A helical minibinder against an anti-sigma factor antagonist

Let us begin with an isoleucine. It sits on a helix of our target, an anti-sigma factor antagonist from Acidimicrobiia, and both helices of a 63-residue minibinder reach for it, touching its side chain and its backbone.

Here is the target: MNTHQHPQDRPGDLPIEIDQEQSHTIVRVVGPLDSSTSPTLRDCLAGLLDGGTEDLVVALDSVPFCDSSGLGVLVGAHRRLAHDGGHLAVSRPRPPVRHLLEISGLDRVFDVR

And here is the starting binder: SVDMEEFDREFDKMAKGYKKLLEKVEREGGVSEEEFQRRLKKQKKKNQPFIDLLEQLEEELAQ

This is the structural model for those sequences.
């Protein structure tokens, strides 16, 4: 009966924690990134970018695996930030995600921390 | 200037190739780390068209 929704409680069960200071934002993704969950991240990042975020860090240390859907979200955010003079960093990708970054060449494009 | 339709097509090819690599490794019941790294290197070479477009995009954005 009672529907109590937090803005980050989206279908697909992808918890996202946001720490935003002026134009600098850290987005912590908790859980797998696949075709069912990546739209949640896409919408979250789009809202932050529409709101003027210029420096974005996506923390992936709680992401056990990622498929191409998740990679596409990160590429899309990179393209928007780069177009607008901003910056995307990806922090602490676990081995499955790191391998995806390596074979795509994105490990040389993203600021990987 | 980078053709964004070509960029998207090459991105889709790269993503499908990685997915196929993972599915094949799973069907084989896993492989040694050495063999997995060899397959990753081979897959990265197949992605050279996407990598070239990405490098061109980065050069244009740095102007």
């Amino acid at each position: 009966m009672n529907t109590h929704q937090h803005p980050q409680d989206r279908p697909g069960d992808l918890p996202i924690e946001i720490d935003q200071e002026q134009s600098h934002t850290i987005v912590r993704v908790v859980g797998p990134l696949d075709s069912s969950t990546s739209p949640t991240l896409r919408d979250c990042l789009a809202g932050l970018l529409d709101g003027g975020t210029e420096d974005l860090v996506v923390a992936l240390d709680s992401v056990p695996f990622c498929d191409s859907s998740g990679l596409g979200v990160l590429v899309g955010a990179h393209r928007r930030l780069a177009h607008d003079g901003g910056h995307l960093a990806v922090s602490r990708p676990r081995p499955p995600v790191r391998h995806l970054l390596e074979i795509s060449g994105l490990d040389r494009v993203f600021d990987v921390r | 200037s980078v053709d964004m339709e070509e960029f998207d097509r090459e991105f889709d090819k790269m993503a499908k190739g990685y997915k196929k690599l993972l599915e094949k490794v799973e069907r084989e019941g896993g492989v040694s780390e050495e063999e997995f790294q060899r397959r990753l290197k081979k897959q990265k070479k197949k992605n050279q068209p996407f990598i070239d477009l990405l490098e061109q995009l980065e050069e244009e954005l740095a102007q």

Every structure and every change in binding we discuss is a computed estimate, and none has been tested at the bench.

That isoleucine is the target's Ile103, part of a largely helical surface with hydrophobic residues such as Leu71, Val75 and Leu106, and polar ones such as His78, Arg79 and His99. Each trial edits the binder and is compared with the baseline, the best design so far.

Trial 1. The p.Glu58Arg variant should bind the target far less tightly than the baseline. Glu58, on the binder's second helix, hydrogen-bonds to the target's His78 and rests against Val109. With arginine, the model cannot place the binder reliably, so we have no new contacts to read. A long, positive side chain may be unwelcome so near the target's Arg108.

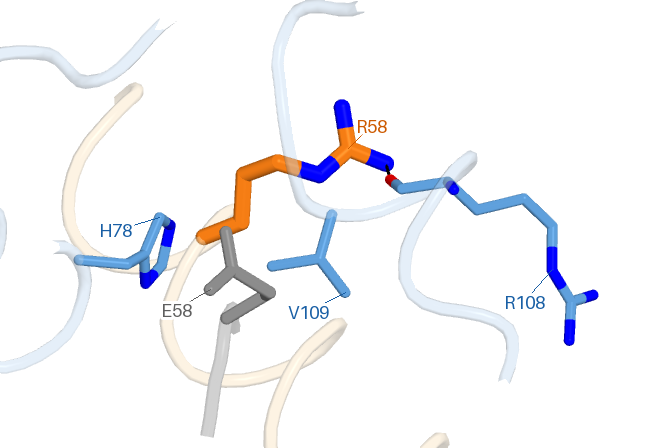
Here is p.Glu58Arg beside the target's His78, Arg108 and Val109, with the old side chain in gray, the new one in orange and target residues in blue. These views use one predicted model apiece and draw its polar contacts as dashes; some don't hold up in repeat predictions, and the text doesn't count them.

Trial 2. For p.Tyr18Ala, the model predicts impaired binding. Tyr18, on the first helix, hydrogen-bonds to the backbone of the target's Pro96 and lies against Leu100 and Ile103. Alanine has neither the hydroxyl nor the ring, which probably explains the loss, though the variant's position on the target is uncertain.

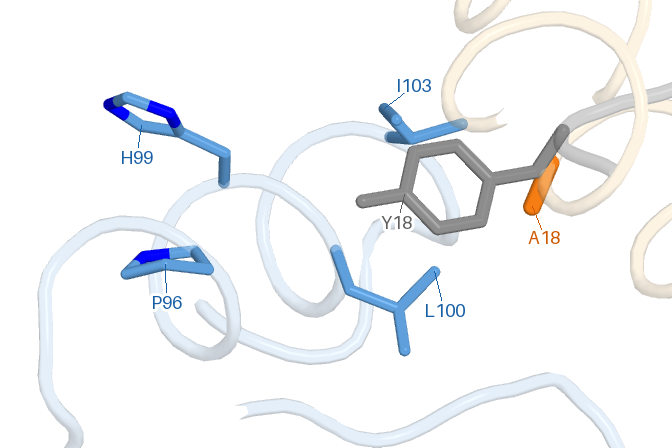
We see p.Tyr18Ala with the target's Pro96, His99, Leu100 and Ile103.

Trial 3. The predicted affinity with p.Phe36Leu exceeds that of the baseline. Phe36, on the second helix, leans on the target's His99, which leucine only grazes. Elsewhere, the binder's Met14 loses touch with the target's Leu71, and its Lys44 no longer sits close to the like-charged Arg108. Relief of that repulsion may help, or the ring may simply have been an awkward fit. We carry Leu36 forward.

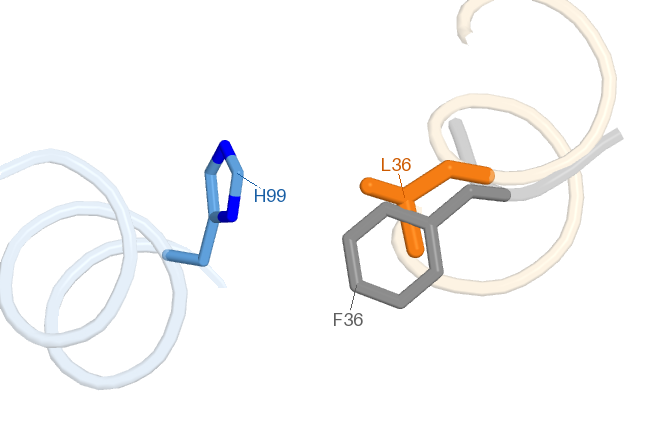
This is p.Phe36Leu next to the target's His99.

Trial 4. Variant p.Glu58Met, modelled against the target, shows a loss in affinity. Methionine still touches the target's Val109, but gives up glutamate's hydrogen bond and packing with His78. A plain hydrophobic chain seems a poorer match for this partly polar spot, although the lost bond may not be the whole explanation.

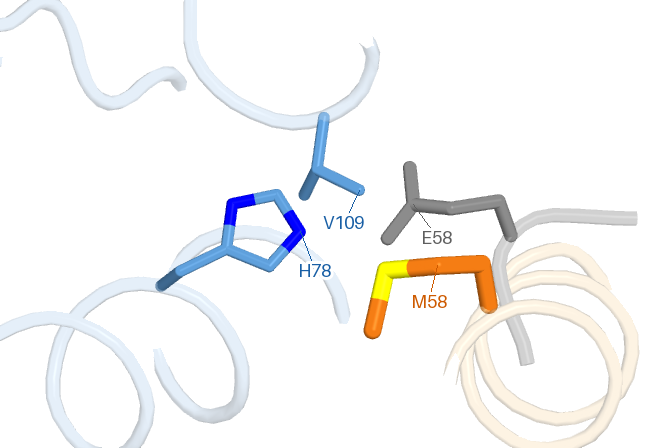
Here p.Glu58Met appears with the target's His78 and Val109.

Trial 5. The p.Leu54Phe/p.Leu57Tyr variant is expected to bind much more weakly than the baseline. On the second helix, Leu54 nestles against the target's Gly105, Leu106 and Val109, while Leu57 meets Arg79. With the two rings installed, no dependable binding arrangement emerges. Crowding is a reasonable guess, but we cannot say which edit is responsible.

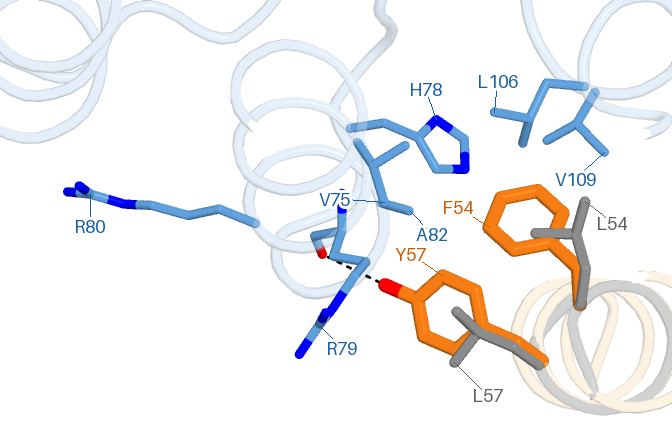
The edits p.Leu54Phe/p.Leu57Tyr face target residues including Val75, Arg79, Leu106 and Val109.

Trial 6. For p.Met14Gln/p.Asn47Asp, the prediction is severely impaired binding. Met14, on the first helix, touches the target's Ser104, and Asn47, on the second, hydrogen-bonds to the backbone of Ile103. The variant's placement is unreliable, so we reason from chemistry. Aspartate cannot donate a hydrogen bond to a backbone carbonyl as asparagine can, and glutamine makes a greasy contact polar. Either could be costly.

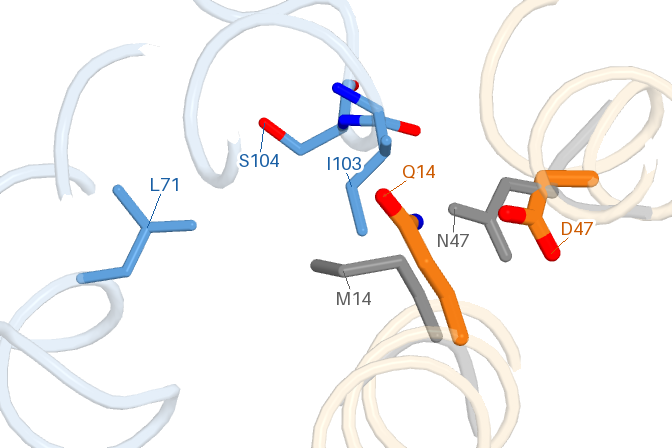
We see p.Met14Gln/p.Asn47Asp laid onto the baseline's pose, near the target's Leu71, Ile103 and Ser104.

Trial 7. The computed affinity with p.Tyr18Val trails the baseline's by a wide margin. Again the model is unsure where the binder sits. Valine is hydrophobic, but like alanine it is too short to replace tyrosine's reach to the target's Pro96, Leu100 and Ile103. Its branched side chain also suits a helix poorly, which may be why it fares even worse.

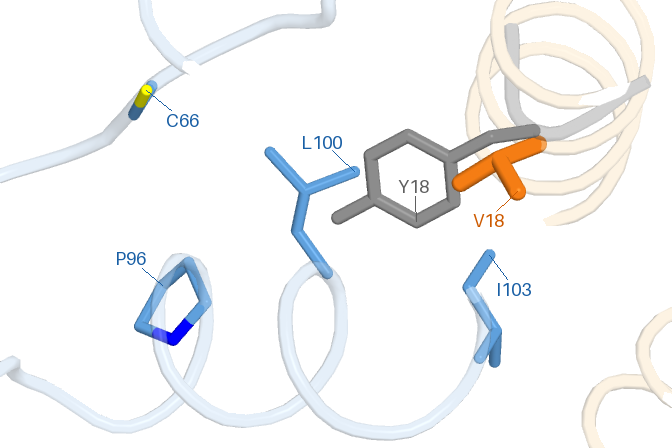
Here p.Tyr18Val is laid onto the baseline's pose, with the target's Cys66, Pro96, Leu100 and Ile103.

Trial 8. Variant p.Leu36Gln/p.Phe50Ile shows a large predicted loss in affinity. In the baseline, Leu36 just brushes the target's His99, whereas Phe50, further along the second helix, lies against Ser104. The variant yields no trustworthy complex. Removing the ring at 50 is the more obvious suspect, but these edits are not tested separately.

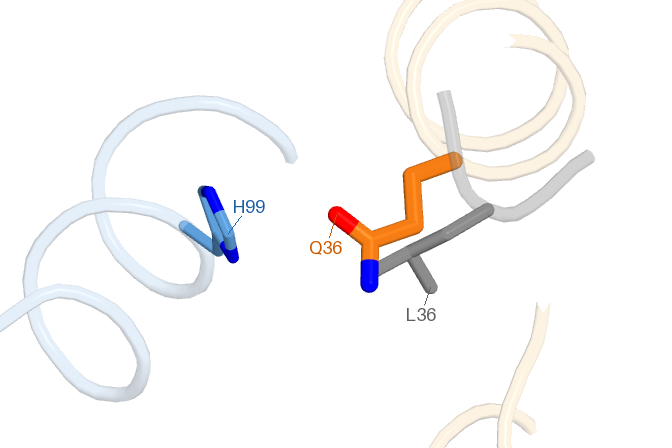
This view shows p.Leu36Gln beside the target's His99.

Trial 9. The p.Leu40Val variant should bind less tightly than the baseline. Valine, on the second helix, keeps both of leucine's target partners, His99 and Ile103. The binder even adds a hydrogen bond from Glu33 to His99, and packing from Leu36 to His99 and Gln43 to Ile103, while Met4 loses the target's Arg79. These contacts do not readily explain the loss; perhaps the shorter side chain shifts how the binder sits.

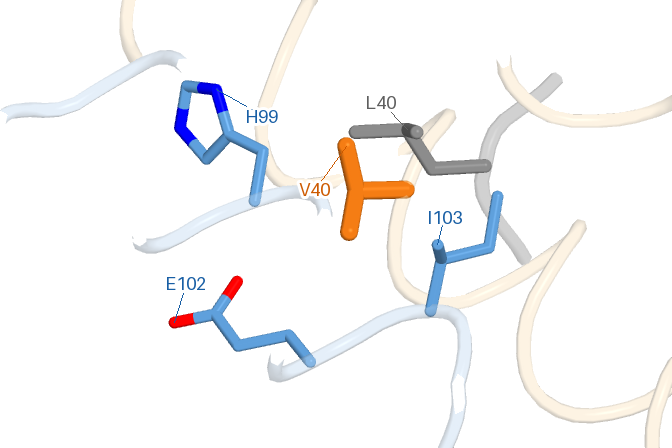
Here is p.Leu40Val with the target's His99, Glu102 and Ile103.

Trial 10. For p.Gly17Glu/p.Lys20Arg, the model predicts improved binding. Neither of these first-helix positions touches the target consistently, before or after, so contacts offer no explanation. Glutamate favors a helix more than glycine does, and it could pair with an arginine one turn away. A steadier helix is therefore plausible, though neither edit can take the credit alone. Both join the baseline.

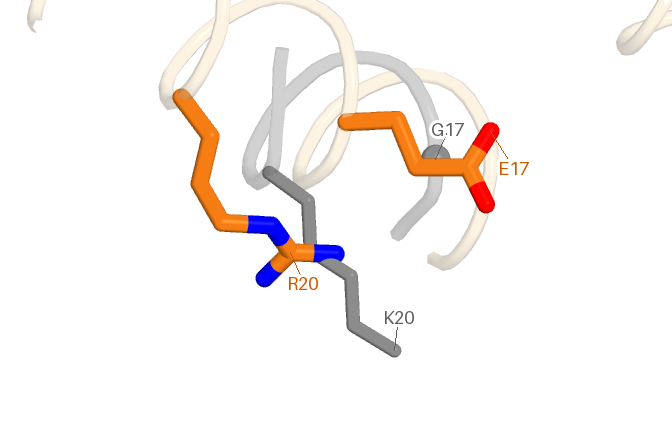
The edits p.Gly17Glu/p.Lys20Arg are shown with no target residue close enough to draw.

Trial 11. The affinity predicted for p.Leu61Tyr falls far short of the baseline's. Leu61, near the end of the second helix, fits against the target's Arg79 and Ala82. Tyrosine stays against Arg79 and adds a hydrogen bond to it, but loses Ala82. The compact hydrophobic fit seems to be worth more here than an extra polar bond.

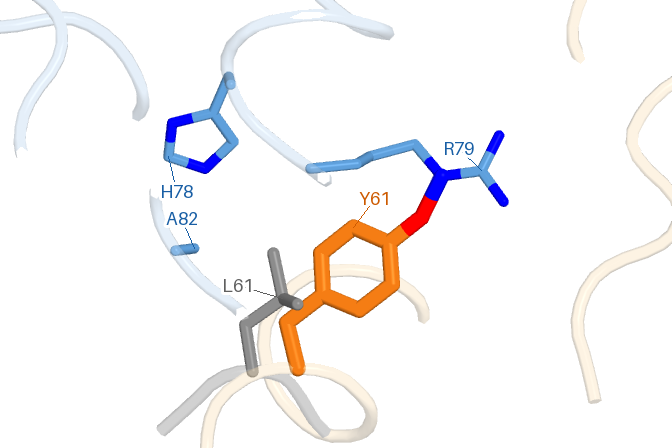
We see p.Leu61Tyr with the target's His78, Arg79 and Ala82.

Trial 12. Variant p.Phe11Met, modelled against the target, shows a large gain in affinity. Phe11, on the first helix, touches the target's Ser68, Leu71, Gly72 and Leu106, and methionine keeps only Leu71. But notice what appears elsewhere: the binder's Lys19 meets the target's Phe65, Gln43 meets Ile103, and Ile51 meets Ser104. We might infer that a slimmer, flexible side chain lets both helices settle more comfortably. Met11 goes into the baseline.

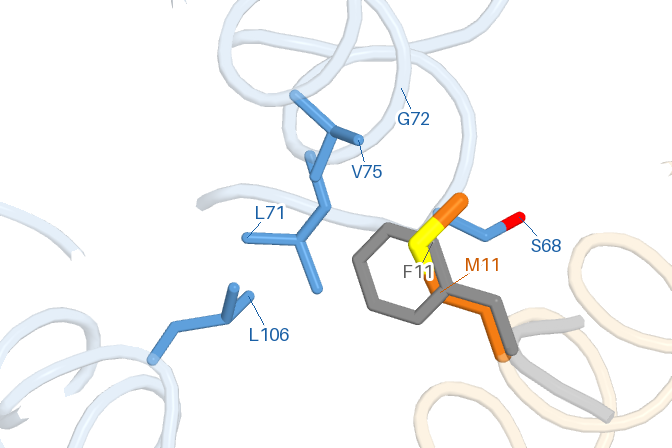
Here p.Phe11Met appears with the target's Ser68, Leu71, Gly72, Val75 and Leu106.

Trial 13. The p.Asp52Ser variant should bind about as well as the baseline. Neither side chain makes lasting contact with the target from this spot on the second helix, so the negative charge appears dispensable. We keep Asp52.

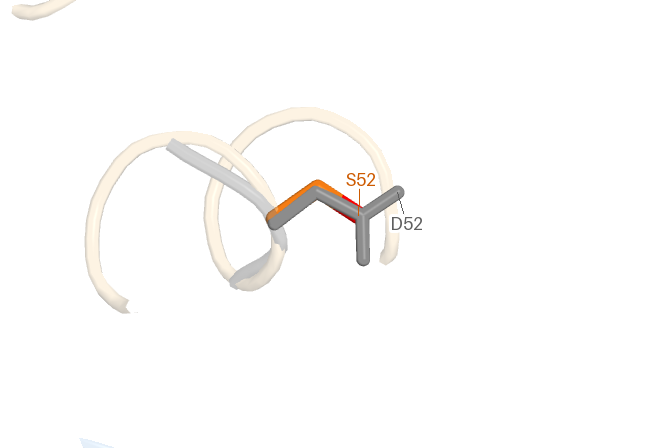
This is p.Asp52Ser, with no target residue near enough to be shown.

Trial 14. For p.Leu36Ala, the model predicts essentially unaltered binding. Leucine's faint contact with the target's His99 disappears at no evident cost. That suggests the earlier gain at this position came from removing phenylalanine, more than from anything leucine supplies. Leu36 stays.

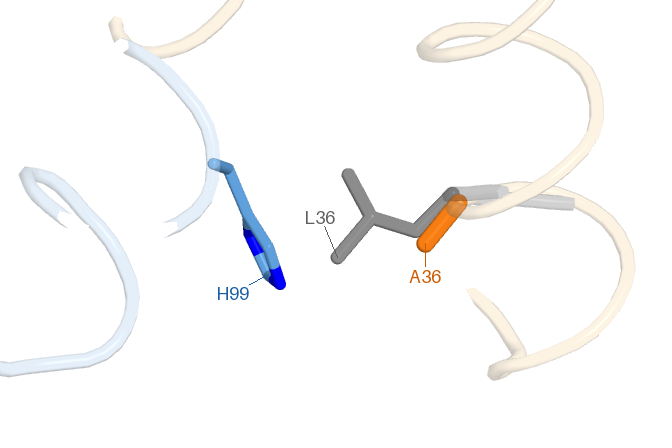
We see p.Leu36Ala beside the target's His99.

Trial 15. The computed affinity with p.Leu57Met roughly equals that of the baseline. Methionine keeps leucine's contact with the target's Arg79 and also reaches Val75. Either flexible, nonpolar side chain seems to serve, and the extra contact brings no clear benefit. We retain Leu57.

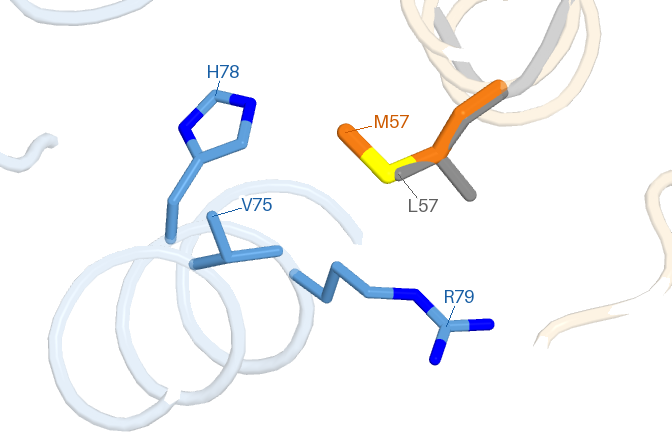
Here is p.Leu57Met with the target's Val75, His78 and Arg79.

Trial 16. Variant p.Lys19Val/p.Glu58His shows no appreciable change in predicted affinity. Valine, on the first helix, touches the target's Phe65 as lysine does. Histidine keeps Val109 but loses His78, hydrogen bond included, and the binder's Lys44 is again close to the target's Arg108. So the bond to His78 is not indispensable, at least in this design. Histidine may suit the polar surroundings better than methionine, or valine may offset a loss. The baseline stands.

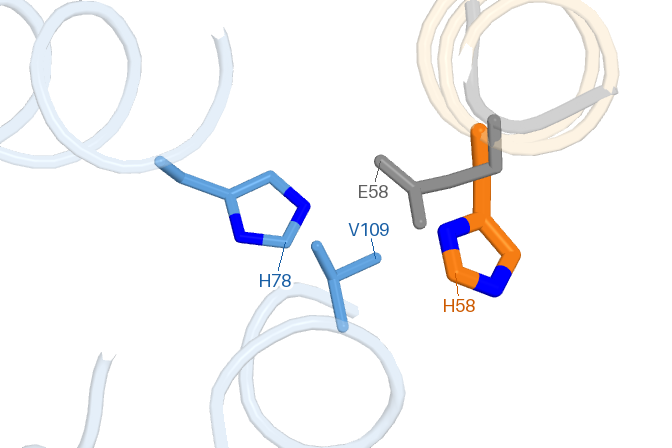
This view shows p.Glu58His with the target's His78 and Val109.

Trial 17. The p.Ile51Thr variant is expected to bind much as the baseline does. Isoleucine, on the second helix, rests against the target's Ser104, whereas threonine makes only glancing contact, and the binder's Lys44 again approaches the target's Arg108. Neither shift seems to matter much, which also cautions us against crediting that charge pair for the gain in trial 3. We keep Ile51.

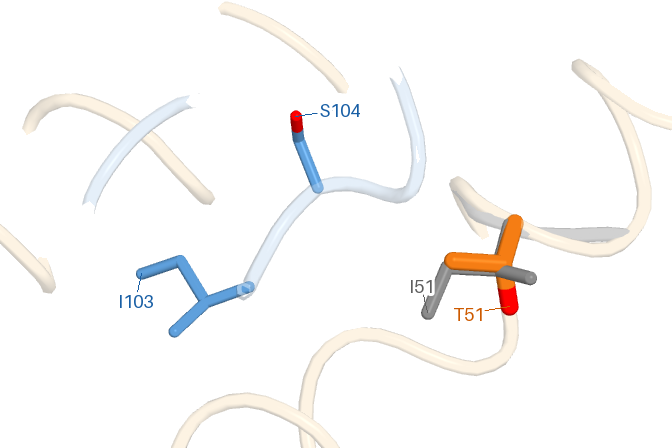
Here p.Ile51Thr sits beside the target's Ile103 and Ser104.

Our best design, then, comes from trial 12 and carries p.Phe11Met/p.Gly17Glu/p.Lys20Arg/p.Phe36Leu. It is predicted to bind far better than the starting design, and its interface is modelled with confidence.

Its sequence is: SVDMEEFDREMDKMAKEYKRLLEKVEREGGVSEEELQRRLKKQKKKNQPFIDLLEQLEEELAQ

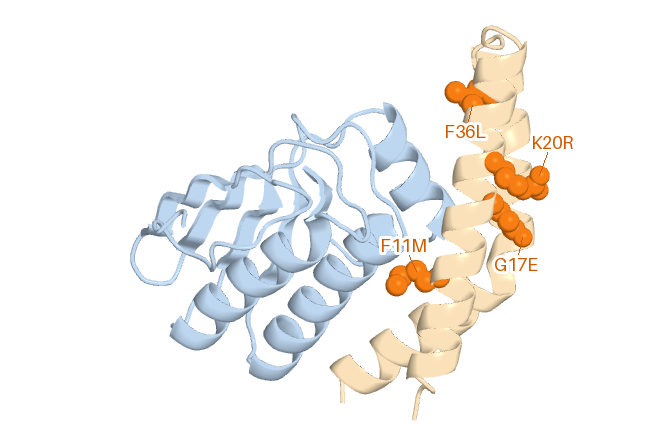
The whole final complex shows the target in pale blue, the binder in pale orange, and side chains that differ from the start as orange spheres.

So what does this target want? Around its Pro96, Leu100 and Ile103, the predictions favor a tyrosine at binder position 18, offering both a ring and a backbone hydrogen bond, and leucine over valine at 40. Along the target's Ile103 to Val109, they support keeping Met14, Asn47, Phe50 and Leu54, although each was changed only in a pair. By the target's His78 and Arg79, they favor glutamate at 58, with histidine a possible alternative, leucine or methionine at 57, and leucine at 61. Facing Leu71, methionine at 11 is strongly preferred to phenylalanine.

Away from the target, the helix-friendly pair Glu17 and Arg20 is favored, while positions 51 and 52 tolerate small polar residues and 36 can be as small as alanine. The predictions argue against shrinking Tyr18, against arginine or methionine at 58, and against aromatic bulk at 11, 36, 61, or 54 and 57 together. Above all, they favor side chains that fit comfortably, even when those touch less of the target.